# An antibody Fv on the surface of acyl carrier protein

The binder covers a largely acidic surface of acyl carrier protein from Lactobacillales. Aspartates and glutamates from several helices and a connecting loop share this face with lysines and a small nonpolar patch of alanine, valine and proline.

Target sequence: MTKSEIFNKIKATLVESLDVDPETITESTNIVDDLQADSISIMEFTLALEDEFGIEISDEDAEHILTIGQVSDYISQKIA

Starting Fv: VH: EVTLKESGPALVKPTQTLTLTCTFSGFTLSTPREGIGWIRQPPGKALEWLANIYGNDEKYYNPSLKNRLTISKDTSKNQVVLTMTNMDPVDTATYYCARLELATFGVWGQGTMVTVSS VL: DIQMTQSPSSLSASVGDRVTITCLASEDIRYRLAWYQQKPGKAPKLLIYAASILESGVPSRFSGSGSGTDYTLTISSLQPEDFATYYCQQYKSTPWTFGGGTKVEIK

Predicted complex (target, then binder):
Amino acid sequence: MTKSEIFNKIKATLVESLDVDPETITESTNIVDDLQADSISIMEFTLALEDEFGIEISDEDAEHILTIGQVSDYISQKIA
Amino acid sequence: EVTLKESGPALVKPTQTLTLTCTFSGFTLSTPREGIGWIRQPPGKALEWLANIYGNDEKYYNPSLKNRLTISKDTSKNQVVLTMTNMDPVDTATYYCARLELATFGVWGQGTMVTVSS
Amino acid sequence: DIQMTQSPSSLSASVGDRVTITCLASEDIRYRLAWYQQKPGKAPKLLIYAASILESGVPSRFSGSGSGTDYTLTISSLQPEDFATYYCQQYKSTPWTFGGGTKVEIK
């Protein structure tokens, strides 16, 4: 899976979890600050990423992933 | 490479049950977000969604056809089966199976034309 | 059920033209909109999902936009291979429903 494909799947997952306009999302987009996600939406987003990519995201790892670019990098490493 | 292929009868008589098989390769039905859907298209008309089945065995049916459709999977054979009871000439269409990711159909089979007539 | 109204039902355009196709949902579908291209005798091909995300391998001349009930597919410079019928599909709620299609013909 290419990095571009991973990024696009993350964007689609954000649409499902947060109802954001996917055109506004970039690698530097901050999930909390820019998307104003509440804790329930962040949990739903994290679970959806785990299901989409077949991975587990620990609470510790989730605390260090703030931007969509960081999510993309994390997933790329996990499925490599 | 992801591929899907529909198989089943080309001709069905009214009132008979249609059984279609989707044989797929290049992916597995392993998560609740991966699935197979069935869509049909009458000649010269728009697409109509029929049913979905996901990796966790969740199933969804078009309510306009709900009592006529049954979808199931056999993961050991990489197959999904759709049955449709009480066929009528209005059910004449090309039937497609497609790979479902989230809720969109990313890869489609070639389709199989089913004609319902006496 | 969510009804999808697609317009126009057909259009003729020249190679190089900008083509715009619209899709109206009977209720807010919250970006849960896909676009498909179908050539005669072939299965549909996914172009765009989540209203604006291009499927892998789709040329960048295709773009999607919109929100709420109003969505648009744009082909910025029509090519000979883009002559096809285009369908929108909502996936906000079951039953998933398709628009009636827009047939794009080259003059």

All structures and binding outcomes described here are computed, and none is measured. HC and LC mark the binder's heavy and light chains, each numbered sequentially and not by an antibody convention. Every mutant is made from, and compared with, the best design so far, called the working design.

## The heavy-chain contacts and the target loop

HC Glu101Gly + LC Tyr31His ranks far lower than the starting design. HC Glu101, in CDR-H3, forms a salt bridge with target Lys9, although it also lies near the like charge of Glu52. LC Tyr31, in CDR-L1, rests against target Val20, Asp21 and Pro22. The mutant cannot be placed reliably on the target, and this pair alone does not show which change matters more.

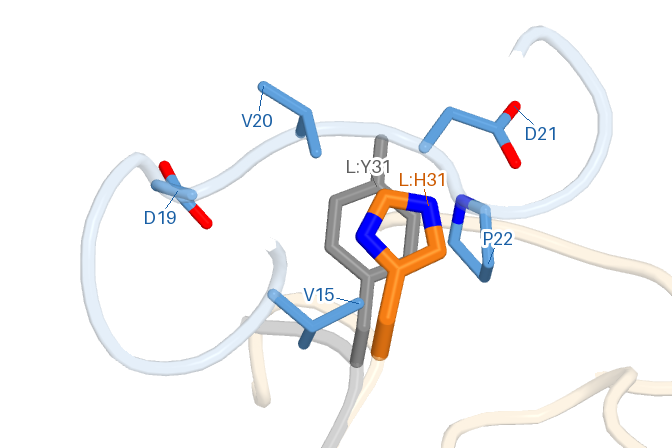
LC Tyr31His near target Val20, Asp21 and Pro22, with the old side chain gray, the new one orange and target residues blue. Here and below, any dashes link polar atoms that lie close in one sampled model; the description keeps to bonds found in a majority of the models.

HC Arg33Phe also ranks far lower. This CDR-H1 arginine lies against target Asp51, and with phenylalanine no dependable binding mode emerges. A rigid nonpolar ring is probably a poor neighbour for the carboxylate.

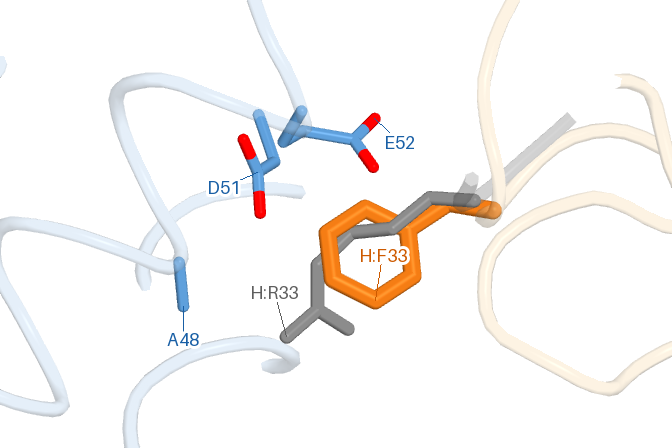
HC Arg33Phe beside target Ala48, Asp51 and Glu52.

With LC Tyr31Leu + LC Arg32Asn, the design ranks far lower. LC Arg32 hydrogen-bonds to the backbone of target Val15 and Glu16 and forms salt bridges with Glu16 and Asp19. Short, neutral asparagine is unlikely to reproduce that network, but the tyrosine ring is removed too, and the mutant's own contacts are uncertain.

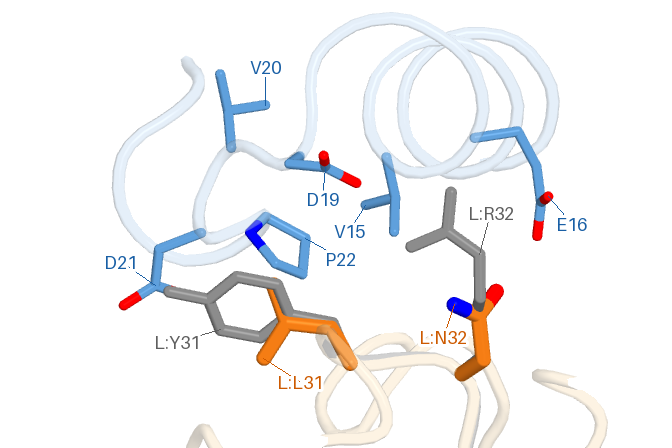
LC Tyr31Leu + LC Arg32Asn, overlaid on the working design's pose, with target Val15, Glu16 and Asp19 to Pro22.

## Around target Ala12 and Val15

LC Ala50Leu ranks far lower. This CDR-L2 alanine only grazes target Val15 and Pro22, yet enlarging it gives no credible complex. The likely reading is that the space admits a methyl group but not a branched side chain.

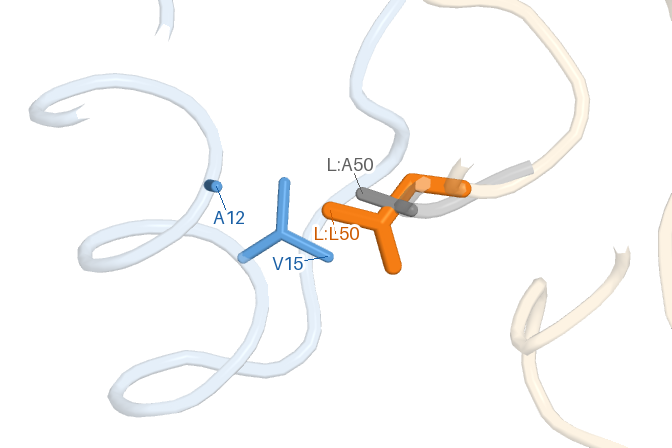
LC Ala50Leu facing target Ala12 and Val15.

At the adjacent framework position, LC Tyr49Arg ranks far lower. The tyrosine covers target Ala12, whereas the arginine mutant has no well-defined placement. A positive charge may be ill suited to a nonpolar spot near target Lys9, however acidic the wider surface.

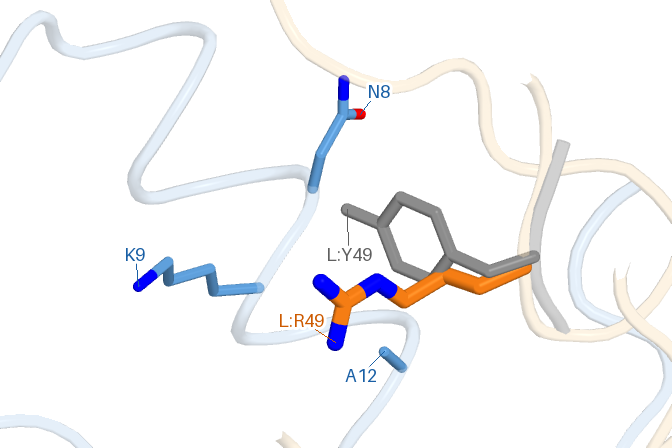
LC Tyr49Arg with target Asn8, Lys9 and Ala12.

## CDR-L1 and the acidic rim

HC Arg33Ile + LC Arg30Asp ranks far lower. Both arginines meet target aspartates: HC Arg33 touches Asp51, and LC Arg30 forms a salt bridge with Asp19. The new contacts cannot be assigned with confidence. Losing one positive charge and reversing the other could each contribute.

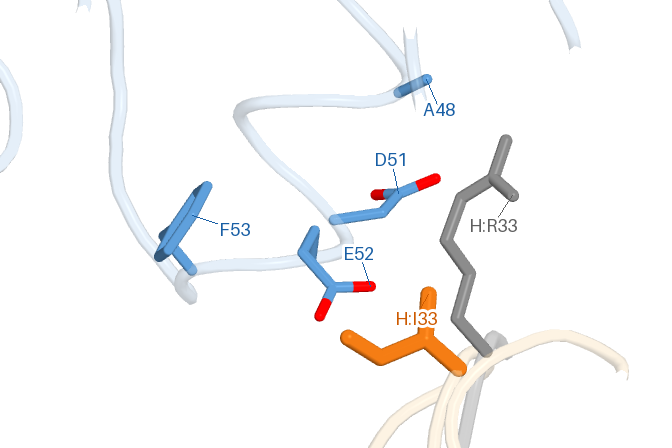
HC Arg33Ile, overlaid on the working design's pose, near target Ala48, Asp51 and Glu52.

On its own, LC Tyr31His ranks lower. Its binding mode is uncertain, but the smaller, more polar ring plausibly covers target Val20, Asp21 and Pro22 less well. The fall is milder than with HC Glu101Gly included, which suggests that the glycine carries a cost of its own.

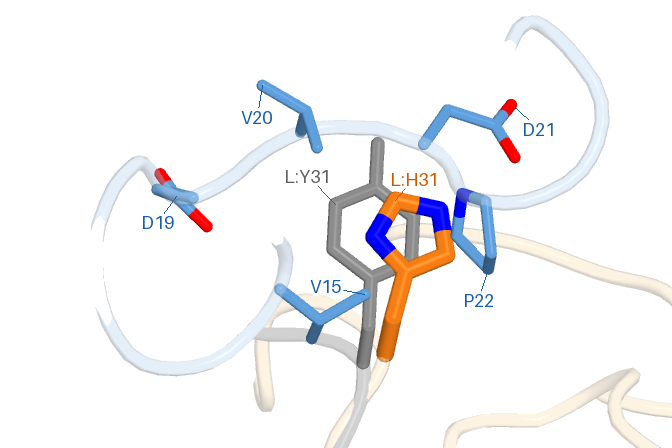
LC Tyr31His against target Val15 and Asp19 to Pro22.

LC Arg32Lys ranks far higher and becomes the working design. Lysine keeps the salt bridge to target Asp19 and the hydrogen bond to the Val15 backbone. It gives up arginine's polar bonds to Glu16, while still touching that residue, and now leans on Val15. Elsewhere, HC Leu102 gains contact with target Lys9 and Ala12, and LC Ala50 with Val15. The slimmer cation may let both chains settle closer to the helix.

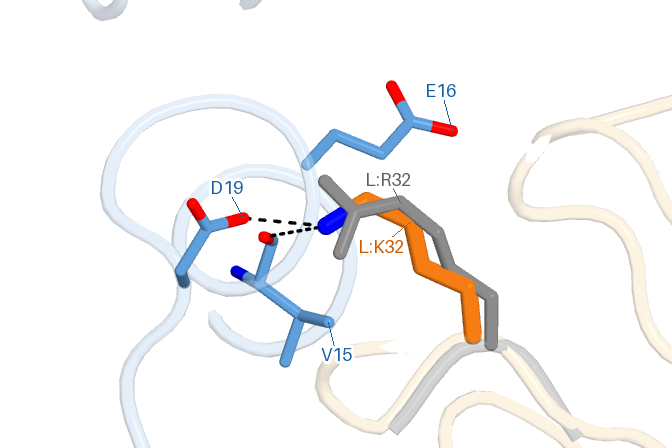
LC Arg32Lys among target Val15, Glu16 and Asp19.

Against this design, LC Tyr31Arg + LC Ser56Pro ranks far lower. LC Tyr31 now spans target Asp19 to Pro22, and LC Ser56, in CDR-L2, hydrogen-bonds to target Glu5. Arginine lacks the aromatic ring and proline the hydroxyl, but with no trustworthy model of the complex, the loss cannot be apportioned.

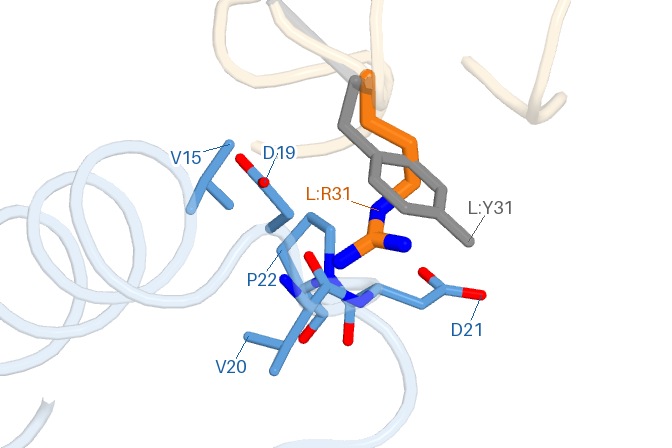
LC Tyr31Arg, overlaid on the working design's pose, along target Asp19 to Pro22.

LC Lys32Tyr likewise ranks far lower. It removes the charge paired with target Asp19 and puts a bulky ring where lysine meets Val15 and Glu16, leaving the binding mode unresolved. Taken with the arginine and asparagine variants, this points to a preference for a narrow, positive side chain.

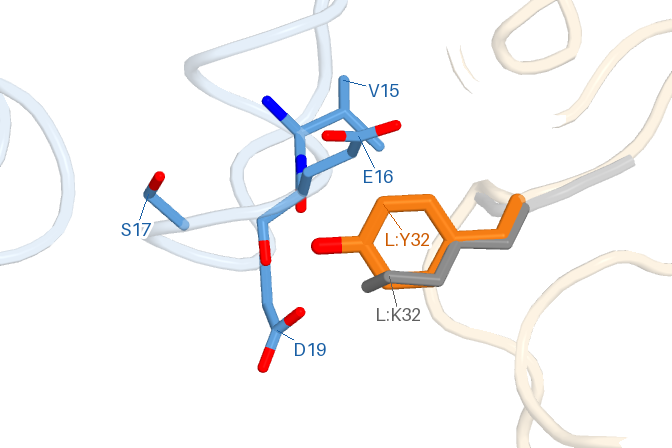
LC Lys32Tyr, overlaid on the working design's pose, by target Val15, Glu16, Ser17 and Asp19.

## The target helix from Lys9 to Glu16

LC Tyr91His + LC Lys92Arg ranks higher, and both mutations are carried forward. Neither original CDR-L3 residue holds a steady target contact. LC His91 now hydrogen-bonds to target Glu16, while LC Arg92 remains unengaged. HC Glu101 also comes against target Glu52 and LC Ala50 against Ala12, although LC Lys32 loses its hydrogen bond to the Val15 backbone. The histidine offers a plausible explanation, but it is not tested alone.

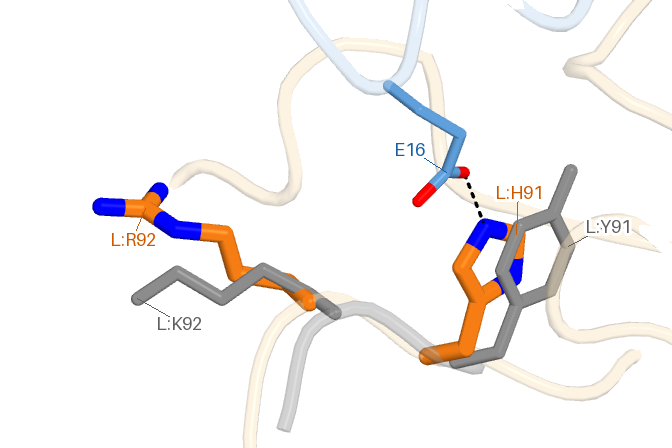
LC Tyr91His + LC Lys92Arg with target Glu16.

LC Tyr49Trp ranks lower. The larger ring retains contact with target Ala12 and reaches Lys9. Across the interface, HC Thr31 gains a hydrogen bond to the target Asp51 backbone, while HC Arg99 comes close to the like charge of Lys9. That repulsion, or the strain of fitting the indole, may outweigh the added contacts.

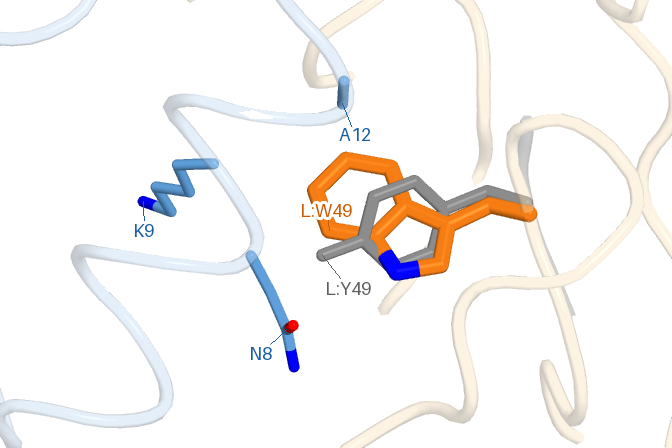
LC Tyr49Trp over target Asn8, Lys9 and Ala12.

The pair HC Leu102His + LC Tyr31Lys ranks far lower. HC Leu102, in CDR-H3, nestles among target Lys9, Ala12 and Glu52, and LC Tyr31 lies along Asp19 to Pro22. The mutant finds no reliable placement. Both replacements are more polar, so either could disturb the nonpolar packing.

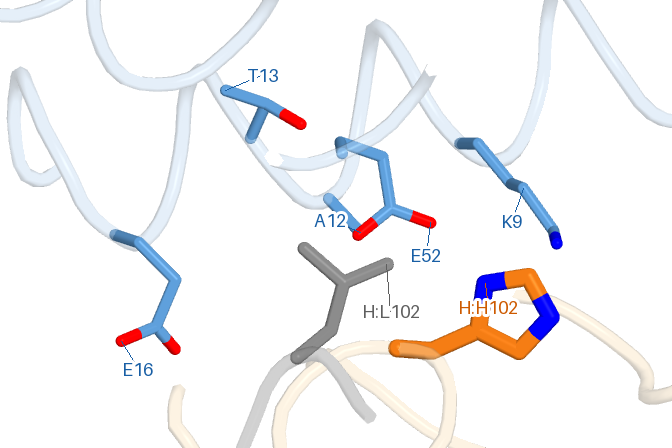
HC Leu102His, overlaid on the working design's pose, near target Lys9, Ala12 and Glu52.

HC Arg33Lys + HC Leu102Asn ranks lower. Lysine preserves arginine's contacts with target Ala48 and Asp51, but asparagine only brushes Ala12, Thr13, Glu16 and Glu52. HC Glu101 loses its packing against target Glu52, while LC His91 gains some against Glu16. The contacts implicate the missing leucine, though a cost from the lysine is not excluded.

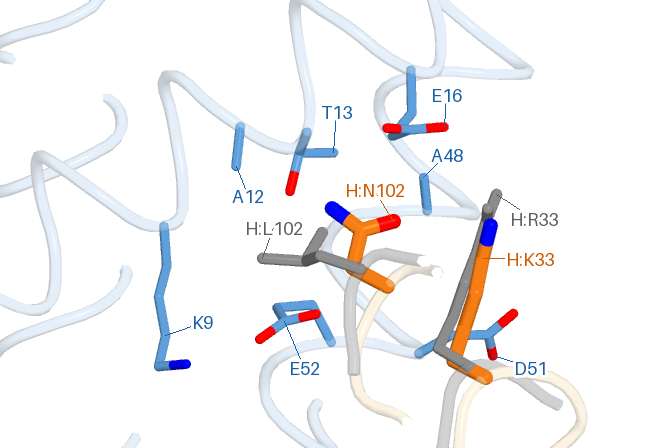
HC Arg33Lys + HC Leu102Asn with target Lys9, Ala12, Ala48, Asp51 and Glu52.

## The heavy chain at target Asp51 and Glu52

HC Glu34Lys + HC Tyr60Asp ranks higher and becomes the working design. HC Glu34, in CDR-H1, has no lasting target contact, whereas lysine lies against target Glu52 and hydrogen-bonds to its backbone. Nearby, HC Thr31 and the backbone of HC Arg33 gain hydrogen bonds to target Asp51. HC position 60, in CDR-H2, makes no steady contact in either form. Reversing the charge at position 34 plausibly draws the loop toward this acidic edge, but the two mutations are not separated.

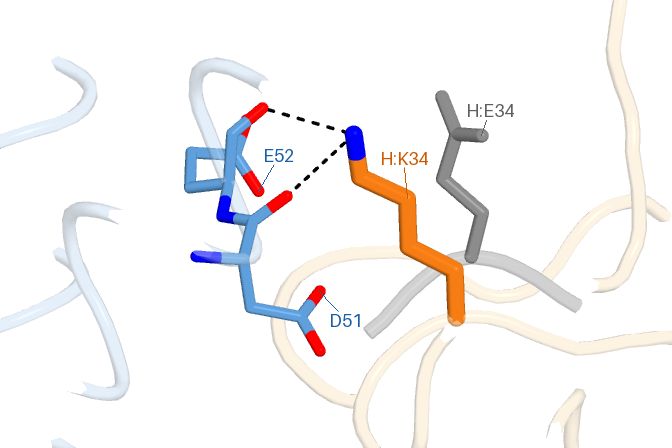
HC Glu34Lys beside target Asp51 and Glu52.

With HC Thr31His + HC Leu102His, the design ranks far lower. HC His31 still touches target Asp51 but bonds to its backbone. HC His102 trades leucine's packing against target Lys9, Ala12 and Glu52 for contact with Glu16 and hydrogen bonds to both glutamates. HC Arg33 gains a salt bridge to Asp51, yet loses its backbone hydrogen bond there and its contact with Ala48, and HC Lys34 loses its bond to Glu52. The new polar links apparently fail to repay those they displace.

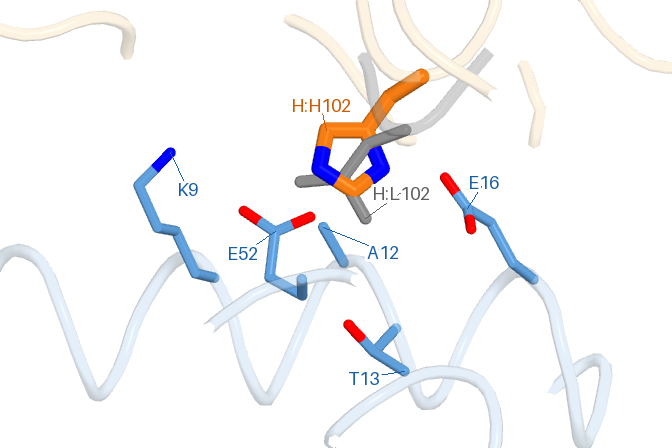
HC Leu102His among target Lys9, Ala12, Glu16 and Glu52.

## CDR-L2 and the adjoining framework

LC Ile53Asp ranks far lower. Isoleucine fits among target Asn8, Lys11, Ala12 and Pro22. Aspartate stays against Asn8 and Lys11 and forms a salt bridge with the lysine, but it lets go of Ala12 and Pro22. Covering these nonpolar residues seems to be worth more than the ion pair.

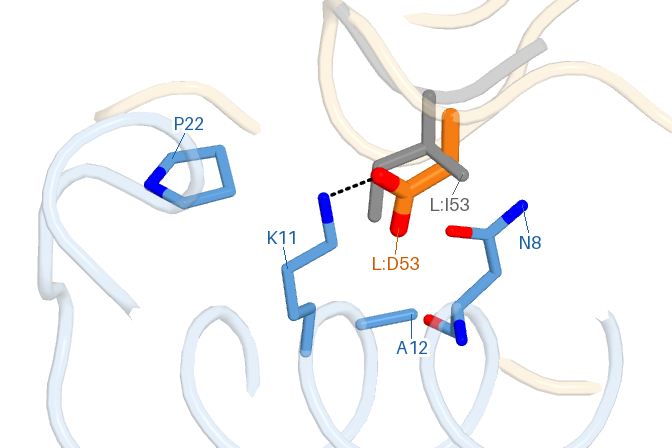
LC Ile53Asp with target Asn8, Lys11, Ala12 and Pro22.

Made in the present working design, LC Tyr49Trp again ranks lower. Tryptophan once more adds target Lys9 to the Ala12 contact. This time HC Leu102 loses Lys9 and LC Ala50 loses Ala12, while HC Leu102 and LC Lys32 gain contacts with target Glu16. In both backgrounds, the larger ring appears to unsettle the surrounding fit.

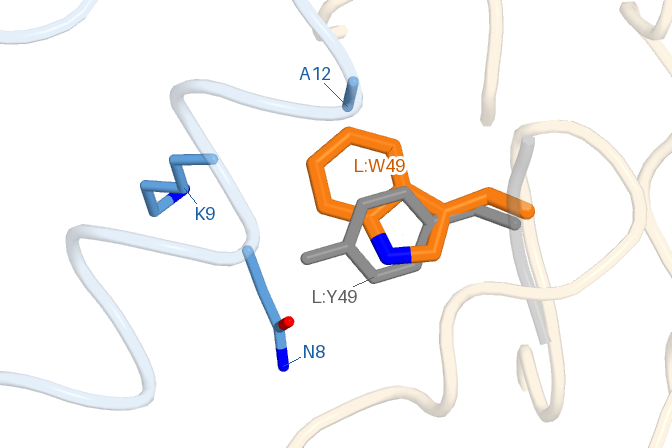
LC Tyr49Trp alongside target Asn8, Lys9 and Ala12.

## The interface as a whole

The best design carries HC Glu34Lys + HC Tyr60Asp + LC Arg32Lys + LC Tyr91His + LC Lys92Arg. It ranks far higher than the starting Fv, and its interface is predicted with confidence.

Final Fv: VH: EVTLKESGPALVKPTQTLTLTCTFSGFTLSTPRKGIGWIRQPPGKALEWLANIYGNDEKDYNPSLKNRLTISKDTSKNQVVLTMTNMDPVDTATYYCARLELATFGVWGQGTMVTVSS VL: DIQMTQSPSSLSASVGDRVTITCLASEDIRYKLAWYQQKPGKAPKLLIYAASILESGVPSRFSGSGSGTDYTLTISSLQPEDFATYYCQQHRSTPWTFGGGTKVEIK

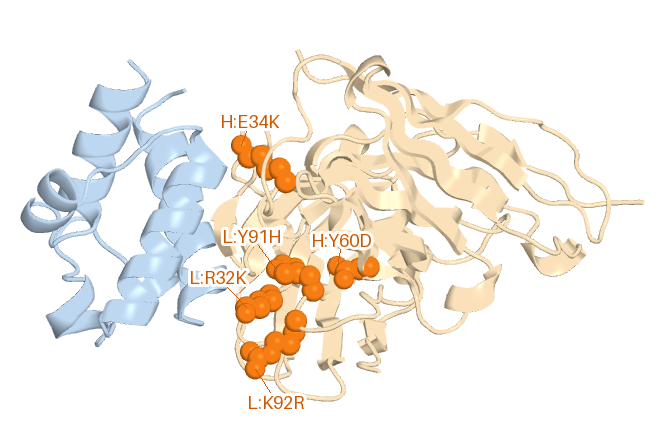
The whole final complex, with the target pale blue, the binder pale orange and side chains that differ from the start as orange spheres.

Over target Ala12, Val15 and Pro22, the predictions favor a closely fitted, largely nonpolar centre: tyrosine at LC 31 and 49, a small alanine at LC 50 and an aliphatic side chain at LC 53. Leucine at HC 102 appears to belong to this group, although it is only changed in pairs.

Around that centre, they favor cations and hydrogen-bond donors facing the target's acids. The clearest case is lysine at LC 32, opposite Asp19, and arginine is preferred to phenylalanine at HC 33, beside Asp51. Paired mutants give more tentative support to LC His91 at Glu16, HC Lys34 at Glu52, HC Thr31 at Asp51 and, with the charges reversed, HC Glu101 at Lys9.

The predictions disfavor extra bulk at LC 32, 49 and 50, charge on the nonpolar patch, and removal of the cations along the acidic rim. On this surface, a new hydrogen bond or salt bridge is not expected to strengthen binding when it costs the packing at the centre.